The target is thioredoxin from Pezizomycotina.

Target sequence: MASSGVHNLQAHNSKADFDSARAETGTLMVVDFFATWCGPCKAIAPQVVKMSSTYPSARFYKIDVDEVPEVAQELSIRAMPTFVLFKDGQEVATVVGANPTALEAAIKQHV

Starting nanobody, numbered sequentially along its chain: QVQLQESGGGLVQAGGSLRLSCAASGNNFSLYSQGWYRQAPGKEREFVAAILWNGFTYYADSVKGRFTISRDNAKNTVYLQMNSLKPEDTAVYYCASRGTRYWGQGTQVTVSS

Co-folded model of the target and the binder:
């Protein structure tokens, strides 16, 4: 739930793991694109963990853009943090910046 | 797998300028973020600046407006232009690639008053 609520994708097969997670159907996938040097990314992280508990039917992941640059580039991530929401393999929303109100609204809409 | 070599450090008077360079070897430089960190004696290494593969830049608050990070993908090189230097900028400066996955050896910058 909490430690498994926000799944951290790592290098070594991280694109494969991302593609596999994105392909799962039936539930919302929330992906937090972050960097370890990004202050706003650190600031919003506790709120994202809380959201993972509030919306347990959604799957929450985080991706360090420096560990998995190929996924961040494929999705044209330009600023951190960026949240991309997927359902049934399709991007359904994007929230740019550390905006927990906007993120939670997007999650509610698609969960 | 990636090797990084900093250059351009030295002694400079407050108010002066220096340009640091970091030459990278290995593949995929153009695909990675590049960055600069610094460490003063007795302090933890701290973030200074980063530049993403798409050219977007980030700076620590303490250096905004004074430092500029840039990259030249053809030369596999990242730069840090440091202007309006202060004694508080004195540190060993480290180049980093792909976040903090790869580090250089460091170059000393000393700013005298």
């Amino acid at each position: 739930m909490a430690s498994s609520g926000v799944h951290n994708l790592q290098a070594h097969n991280s694109k494969a793991d991302f593609d596999s997670a994105r392909a799962e159907t039936g539930t919302l996938m929330v992906v937090d694109f972050f960097a370890t040097w990004c202050g706003p990314c650190k600031a919003i992280a506790p709120q994202v963990v809380k959201m993972s508990s509030t919306y347990p039917s959604a799957r929450f992941y985080k991706i360090d853009v420096d560990e998995v640059p190929e996924v961040a580039q494929e999705l044209s991530i330009r600023a951190m943090p960026t949240f991309v929401l997927f359902k049934d393999g399709q991007e359904v929303a994007t929230v740019v910046g550390a905006n927990p109100t906007a993120l939670e609204a997007a999650i509610k809409q698609h969960v | 797998q990636v090797q990084l070599q900093e250059s351009g450090g030295g002694l400079v008077q407050a108010g002066g300028s220096l340009r640091l360079s970091c030459a990278a070897s290995g593949n995929n430089f153009s695909l990675y973020s590049q960055g600069w960190y610094r460490q003063a004696p007795g302090k933890e290494r701290e973030f200074v600046a980063a530049i993403l593969w798409n050219g977007f830049t980030y700076y620590a608050d303490s250096v905004k407006g004074r430092f500029t990070i840039s990259r030249d993908n053809a030369k596999n090189t990242v730069y840090l232009q440091m202007n309006s230097l202060k004694p508080e900028d004195t540190a060993v400066y480290y180049c980093a690639s792909r976040g903090t996955r790869y580090w250089g050896q460091g170059t000393q910058v000393t700013v005298s008053s």

All structures and binding effects described here come from computation rather than measurement.

## Ser33 and Trp53

What happens when the nanobody takes two edits, serine 33 to arginine and tryptophan 53 to leucine? In the starting design, our baseline, Ser33 in CDR1 hydrogen-bonds to the target's Asp66, and Trp53 in CDR2 rests against its Val65, Ala72 and Gln73.

The modelled interaction gets much weaker, and no reliable pose emerges. Crowding at 33 or lost surface at 53 could be responsible.

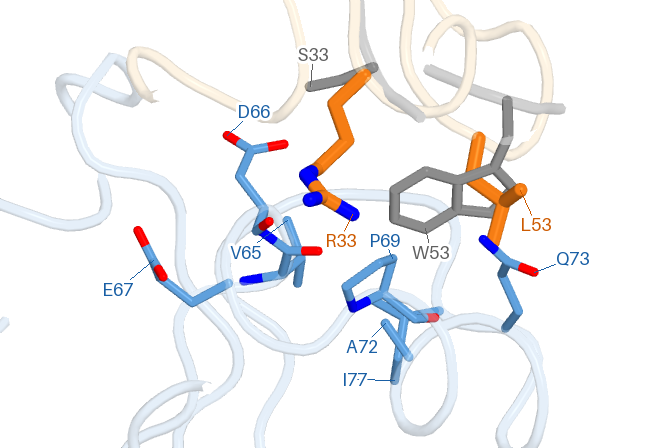
Serine 33 to arginine and tryptophan 53 to leucine, overlaid on the baseline pose, with old side chains gray, new ones orange and target residues, including Asp66 and Gln73, blue. In every panel, a dashed line is a polar contact in that particular model; the text follows the consensus of the predictions, so the two can differ.

## Tyr32 and Leu52

How about tyrosine 32 to valine with leucine 52 to proline? Tyr32 touches the target's Pro69, while Leu52 meets its Trp37 and Met80.

This mutant is inferior by the score, and its placement is uncertain. Valine has less reach, and proline may distort CDR2.

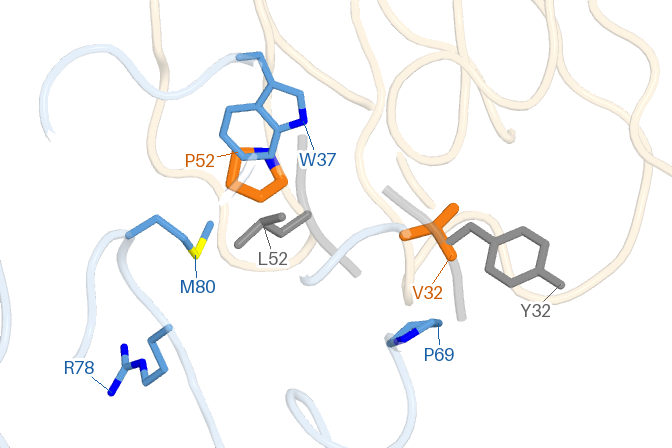
Leucine 52 to proline and tyrosine 32 to valine, near target Trp37, Pro69 and Met80.

## Trp53 and Arg101

What follows from tryptophan 53 to serine and arginine 101 to lysine? Trp53 covers target Val65, Ala72 and Gln73, and Arg101 in CDR3 forms a salt bridge with target Glu67.

The predicted effect is strongly negative, leaving no trustworthy pose. Lysine keeps the charge, so the missing indole ring is the likelier cause.

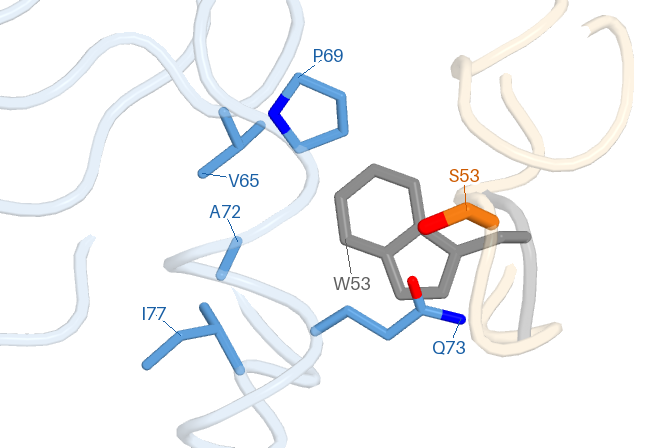
Tryptophan 53 to serine, beside target Val65, Ala72 and Gln73.

## Gln34

What does glutamine 34 to tyrosine do? This CDR1 residue has no consistent contact with the target.

The modelled interaction gets weaker and the pose becomes doubtful. The contacts offer no explanation.

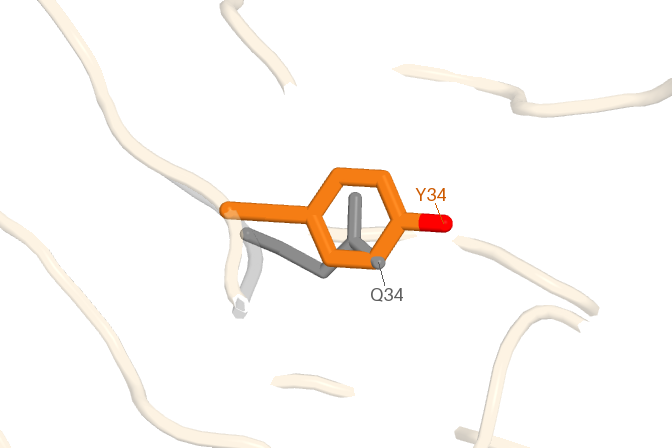
Glutamine 34 to tyrosine, with no target residue close enough to draw.

## Ala50 and Gly99

What comes of alanine 50 to leucine plus glycine 99 to lysine? Ala50 sits against the target's Trp37, and the backbone of Gly99 hydrogen-bonds to its Asp66.

The mutant is far inferior by the score and cannot be placed with confidence. Both edits add bulk where space may be short.

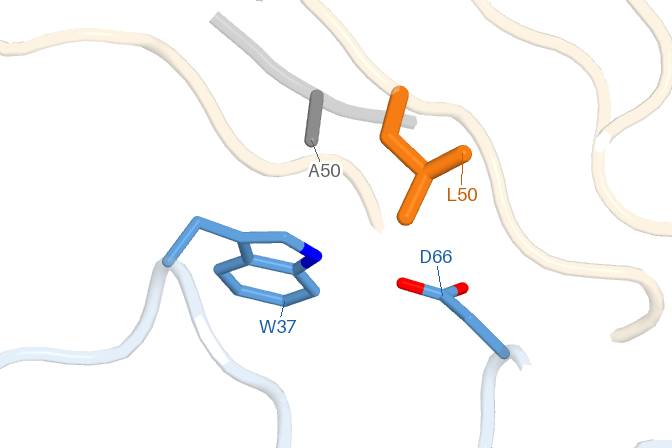
Alanine 50 to leucine, with target Trp37 and Asp66.

## Ser33, Arg98 and Gly99

How do serine 33 to valine, arginine 98 to valine and glycine 99 to histidine fare together? All three original residues hydrogen-bond to target Asp66, Arg98 through that residue's backbone and also the backbone of Glu67.

The predicted effect is large and negative, with no dependable pose. Valine side chains cannot hydrogen-bond, so this polar network probably unravels.

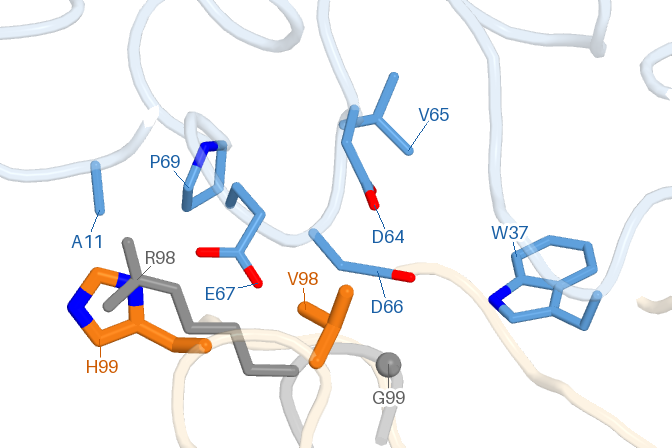
Arginine 98 to valine and glycine 99 to histidine, overlaid on the baseline pose near target Asp66 and Glu67.

## Ser33

What does serine 33 to arginine do alone? The serine supplies a hydrogen bond to target Asp66.

The modelled interaction gets much weaker, again without a reliable pose. This edit could therefore account for the first mutant's decline. Arginine complements aspartate in charge but is probably too large here.

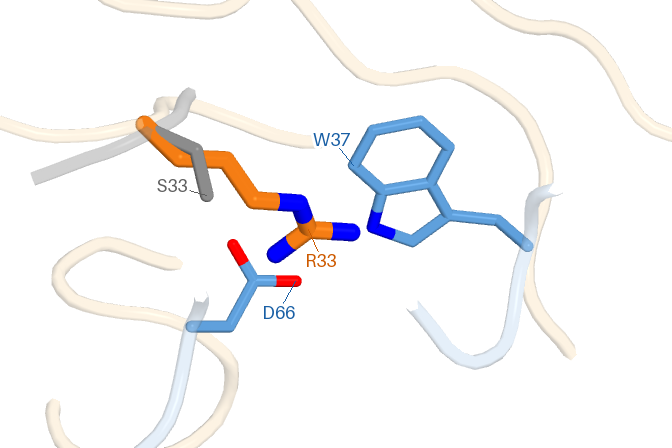
Serine 33 to arginine, next to target Trp37 and Asp66.

## Asn54, Phe56 and Arg101

What about asparagine 54 to serine, phenylalanine 56 to tryptophan and arginine 101 to lysine? Asn54 grazes the target's Ile77 and Arg78, Phe56 leans on its Arg78, and Arg101 pairs with its Glu67.

This mutant is far superior by the score, and all three edits enter the baseline. Ser54 lies against target Arg78 and hydrogen-bonds to its backbone, Trp56 meets target Ala79, and Lys101 keeps the salt bridge. Leu52 also reaches target Ala79, while Trp53 trades contact with target Gln73 for a hydrogen bond to the target's Ile77 backbone. CDR2 seems to fit this loop more closely, though no single edit can be credited.

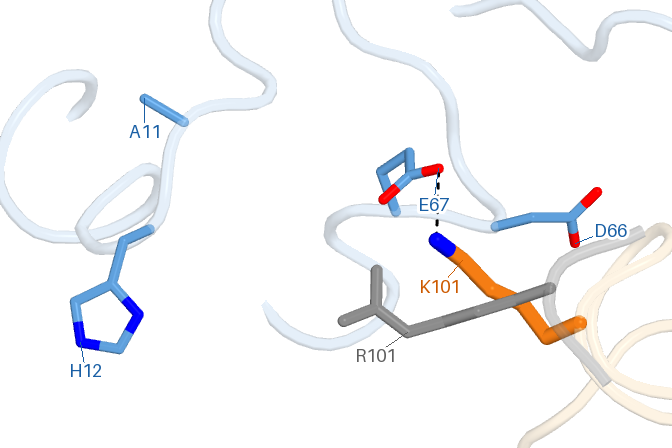
Arginine 101 to lysine, near target Asp66 and Glu67.

## Leu31, Arg98 and Lys101

What results from leucine 31 to isoleucine, arginine 98 to glutamate and lysine 101 to threonine? Leu31's backbone hydrogen-bonds to target Gln73, Arg98 to the target backbone at Asp66 and Glu67, and Lys101 pairs with that glutamate.

The predicted effect is strongly negative. Ile31 preserves its contacts, but Glu98 only brushes target Asp66 and Thr101 makes no lasting contact. Removing two positive charges and adding a negative one probably suits this acidic patch poorly.

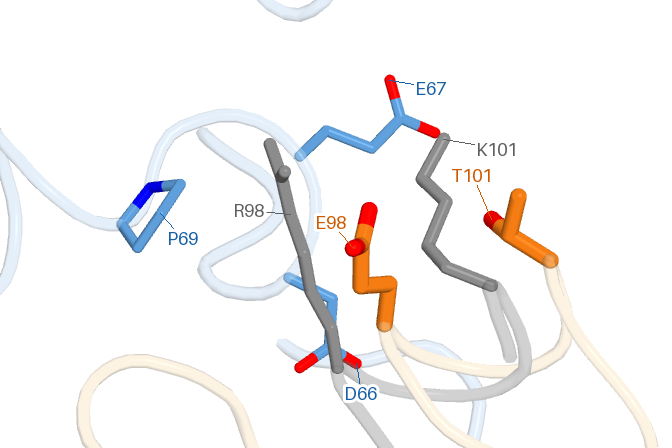
Arginine 98 to glutamate and lysine 101 to threonine, by target Asp66, Glu67 and Pro69.

## Gln34

How does glutamine 34 to tyrosine fare on the current baseline? Gln34 still has no regular target contact.

The modelled interaction gets stronger, and the edit is kept. Tyr34 makes no steady contact either, but its neighbors shift: Tyr32 and Trp53 gain target Pro69, Leu52 moves from target Ala79 to Arg78, and Tyr58 loses a hydrogen bond to the target's Met80 backbone. The effect seems indirect and, given the earlier result, dependent on the surrounding sequence.

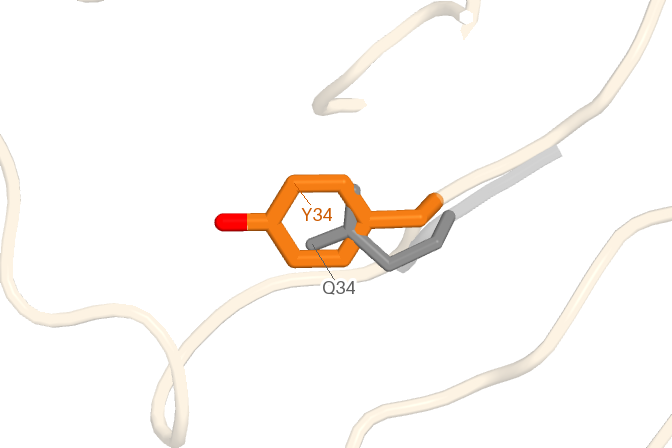
Glutamine 34 to tyrosine, with no target residue near enough to show.

## Ser33 and Tyr58

What if the edits are serine 33 to isoleucine and tyrosine 58 to phenylalanine? Ser33 bonds to the target's Asp66, and Tyr58 lies along its Trp37, Cys38, Gly39 and Pro40.

The mutant is far inferior by the score. Ile33 touches target Trp37 and Val65 instead, Phe58 retains only target Trp37 and Pro40, and Trp53 and Ser54 lose their hydrogen bonds to the target backbone. The bulkier isoleucine may push CDR2 out of position, though the edits are not separated.

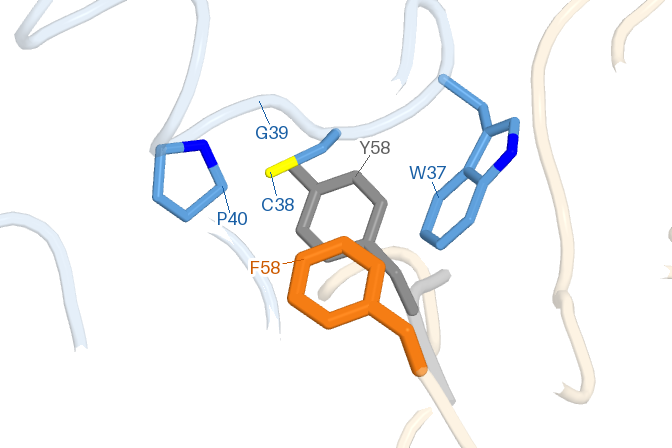
Tyrosine 58 to phenylalanine, along target Trp37 through Pro40.

## Trp56 and Tyr58

Where do tryptophan 56 to phenylalanine and tyrosine 58 to aspartate lead? Trp56 contacts the target's Trp37, Ala79 and Met80, while Tyr58 spans its Trp37 through Pro40.

The predicted effect is positive, making this the baseline. Phe56 keeps the same partners, and Asp58 touches target Trp37 and hydrogen-bonds to the target's Gly39 backbone. Gly39 lies at the start of a helix, where free backbone NH groups often welcome a carboxylate, which may explain the pair's gain.

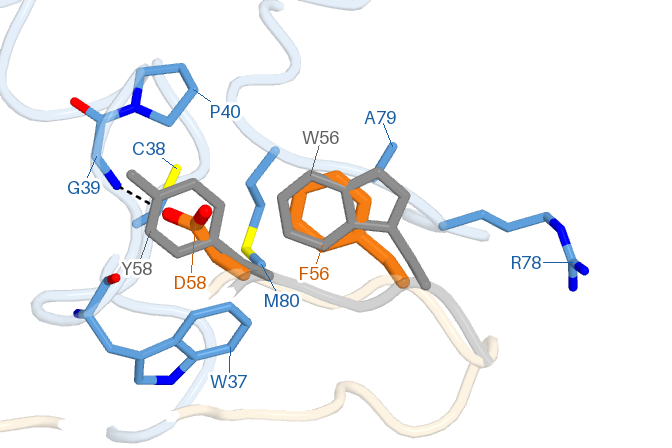
Tryptophan 56 to phenylalanine and tyrosine 58 to aspartate, with target Trp37, Gly39, Ala79 and Met80.

## Tyr32 and Gly99

What is the effect of tyrosine 32 to leucine with glycine 99 to arginine? Tyr32 rests on the target's Pro69, and Gly99's backbone bonds to its Asp66.

The modelled interaction gets much weaker. Leu32 scarcely reaches target Pro69, which Arg99 now touches instead of bonding to Asp66. Arg98 loses both its bonds to the target backbone, suggesting that CDR3 is displaced.

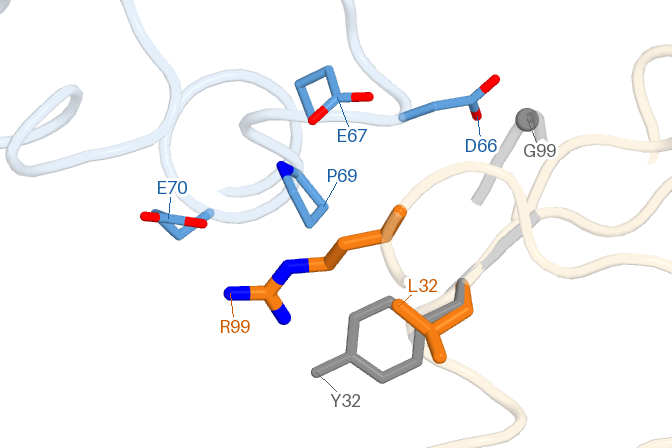
Glycine 99 to arginine and tyrosine 32 to leucine near target Asp66 and Pro69, with the old binder overlaid on the new pose.

## Leu52

How does leucine 52 to arginine play out? Leu52 nestles among target Trp37, Arg78 and Met80.

The mutant is far inferior by the score, with no convincing pose. Placing a positive charge in a largely nonpolar site beside another arginine is probably costly.

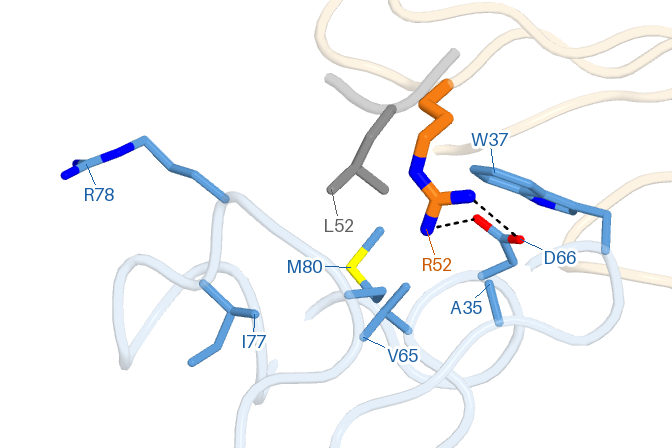
Leucine 52 to arginine, amid target Trp37, Arg78 and Met80.

## Phe56

What does phenylalanine 56 to histidine change? The phenyl ring touches target Trp37, Ala79 and Met80.

The predicted effect is negative. His56 meets the same residues, so its smaller, more polar ring is presumably a poorer match for this greasy surface.

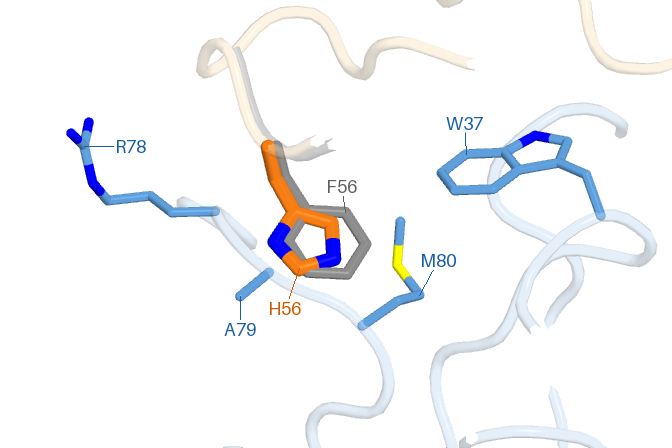
Phenylalanine 56 to histidine, against target Trp37, Ala79 and Met80.

## Phe56 and Asp58

How about phenylalanine 56 to glutamate with aspartate 58 to leucine? Phe56 covers the target's Trp37, Ala79 and Met80, and Asp58 bonds to its Gly39 backbone.

The modelled interaction gets far weaker, and the pose is unresolved. A charge would now face nonpolar residues, while leucine cannot replace aspartate's hydrogen bond. Either could matter.

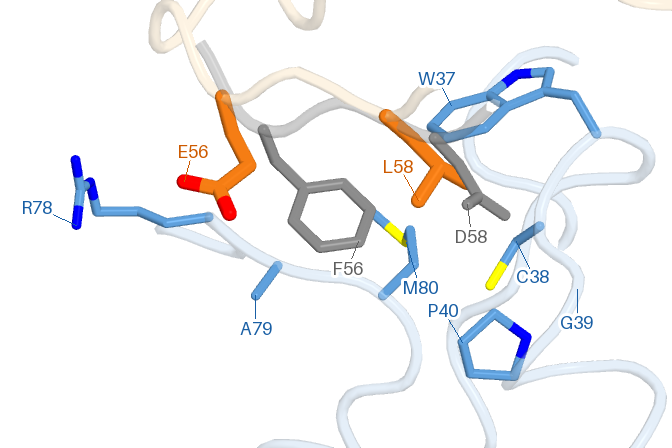
Aspartate 58 to leucine and phenylalanine 56 to glutamate, near target Trp37, Gly39 and Met80.

## Ser54 and Arg98

What comes of serine 54 to glutamine and arginine 98 to tyrosine? Both original residues hydrogen-bond to the target backbone, Ser54 at Arg78 and Arg98 at Asp66 and Glu67.

The predicted effect is strongly negative, and placement is unreliable. Glutamine may be too long for serine's bond, and tyrosine lacks arginine's charge and multiple donors.

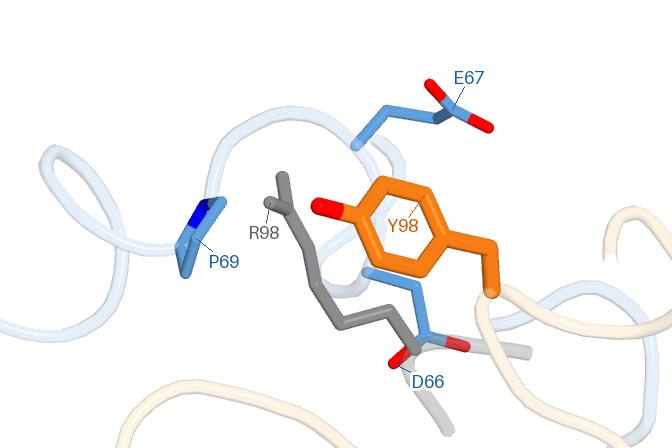
Arginine 98 to tyrosine, beside target Asp66, Glu67 and Pro69.

## Ser33, Leu52 and Ser54

What happens with serine 33 to histidine, leucine 52 to valine and serine 54 to glutamine? The serines bond to the target's Asp66 and Arg78 respectively, and Leu52 contacts its Trp37, Arg78 and Met80.

The mutant is far inferior by the score and finds no secure pose. Enlarging the serines may cause crowding, while valine may leave a gap.

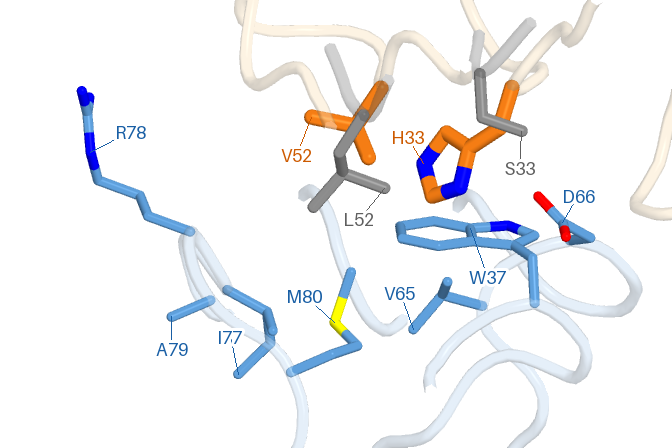
Leucine 52 to valine and serine 33 to histidine, with target Trp37, Asp66 and Met80.

## Ser54 and Gly99

How do serine 54 to glutamate and glycine 99 to tyrosine fare? Ser54 bonds to the target's Arg78 backbone, and Gly99 to its Asp66.

The modelled interaction gets much weaker. Glu54 still touches target Arg78, and Tyr99 lies against target Thr36 and Asp66, but both hydrogen bonds disappear. The larger side chains apparently cannot compensate.

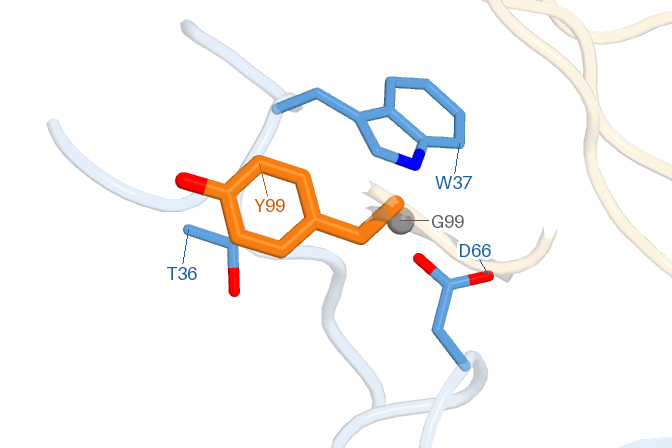
Glycine 99 to tyrosine, near target Thr36, Trp37 and Asp66.

## What this target wants

The best design combines glutamine 34 to tyrosine, asparagine 54 to serine, tyrosine 58 to aspartate and arginine 101 to lysine, with position 56 back at phenylalanine. Its predicted interface is confident, and it is far superior to the start by the score.

Final sequence: QVQLQESGGGLVQAGGSLRLSCAASGNNFSLYSYGWYRQAPGKEREFVAAILWSGFTDYADSVKGRFTISRDNAKNTVYLQMNSLKPEDTAVYYCASRGTKYWGQGTQVTVSS

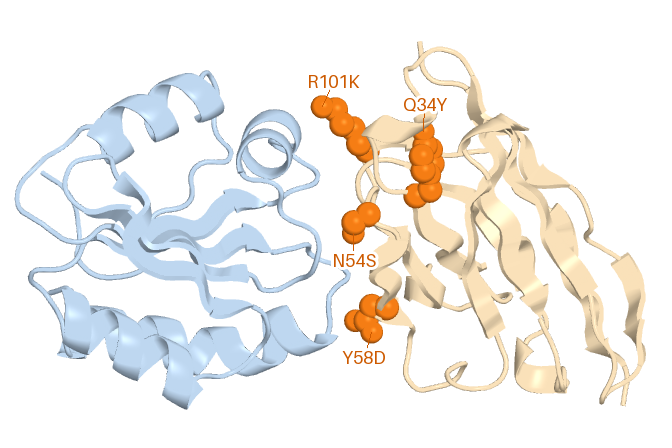
The final complex, with the target pale blue, the binder pale orange and side chains that differ from the start as orange spheres.

The predictions favor nonpolar cover for the target's Trp37 and Met80, supplied by binder Phe47, Ala50, Leu52 and Phe56. They also favor aromatic rings at binder 32 and 53, against the target helix bearing Pro69.

Around these, they favor closely fitted hydrogen bonds: binder Ser33, Arg98 and Gly99 at target Asp66, Ser54 at the target's Arg78 backbone, and Asp58 at its Gly39 backbone. Tyr34 helps only in context, and Lys101's salt bridge is not among the final contacts.

The predictions argue against bulk at binder 33, 54 and 99, charge at 52, polar residues at 56, and giving up Trp53 or Arg98. Much of this rests on combined edits, with the most direct evidence at positions 33, 52 and 56.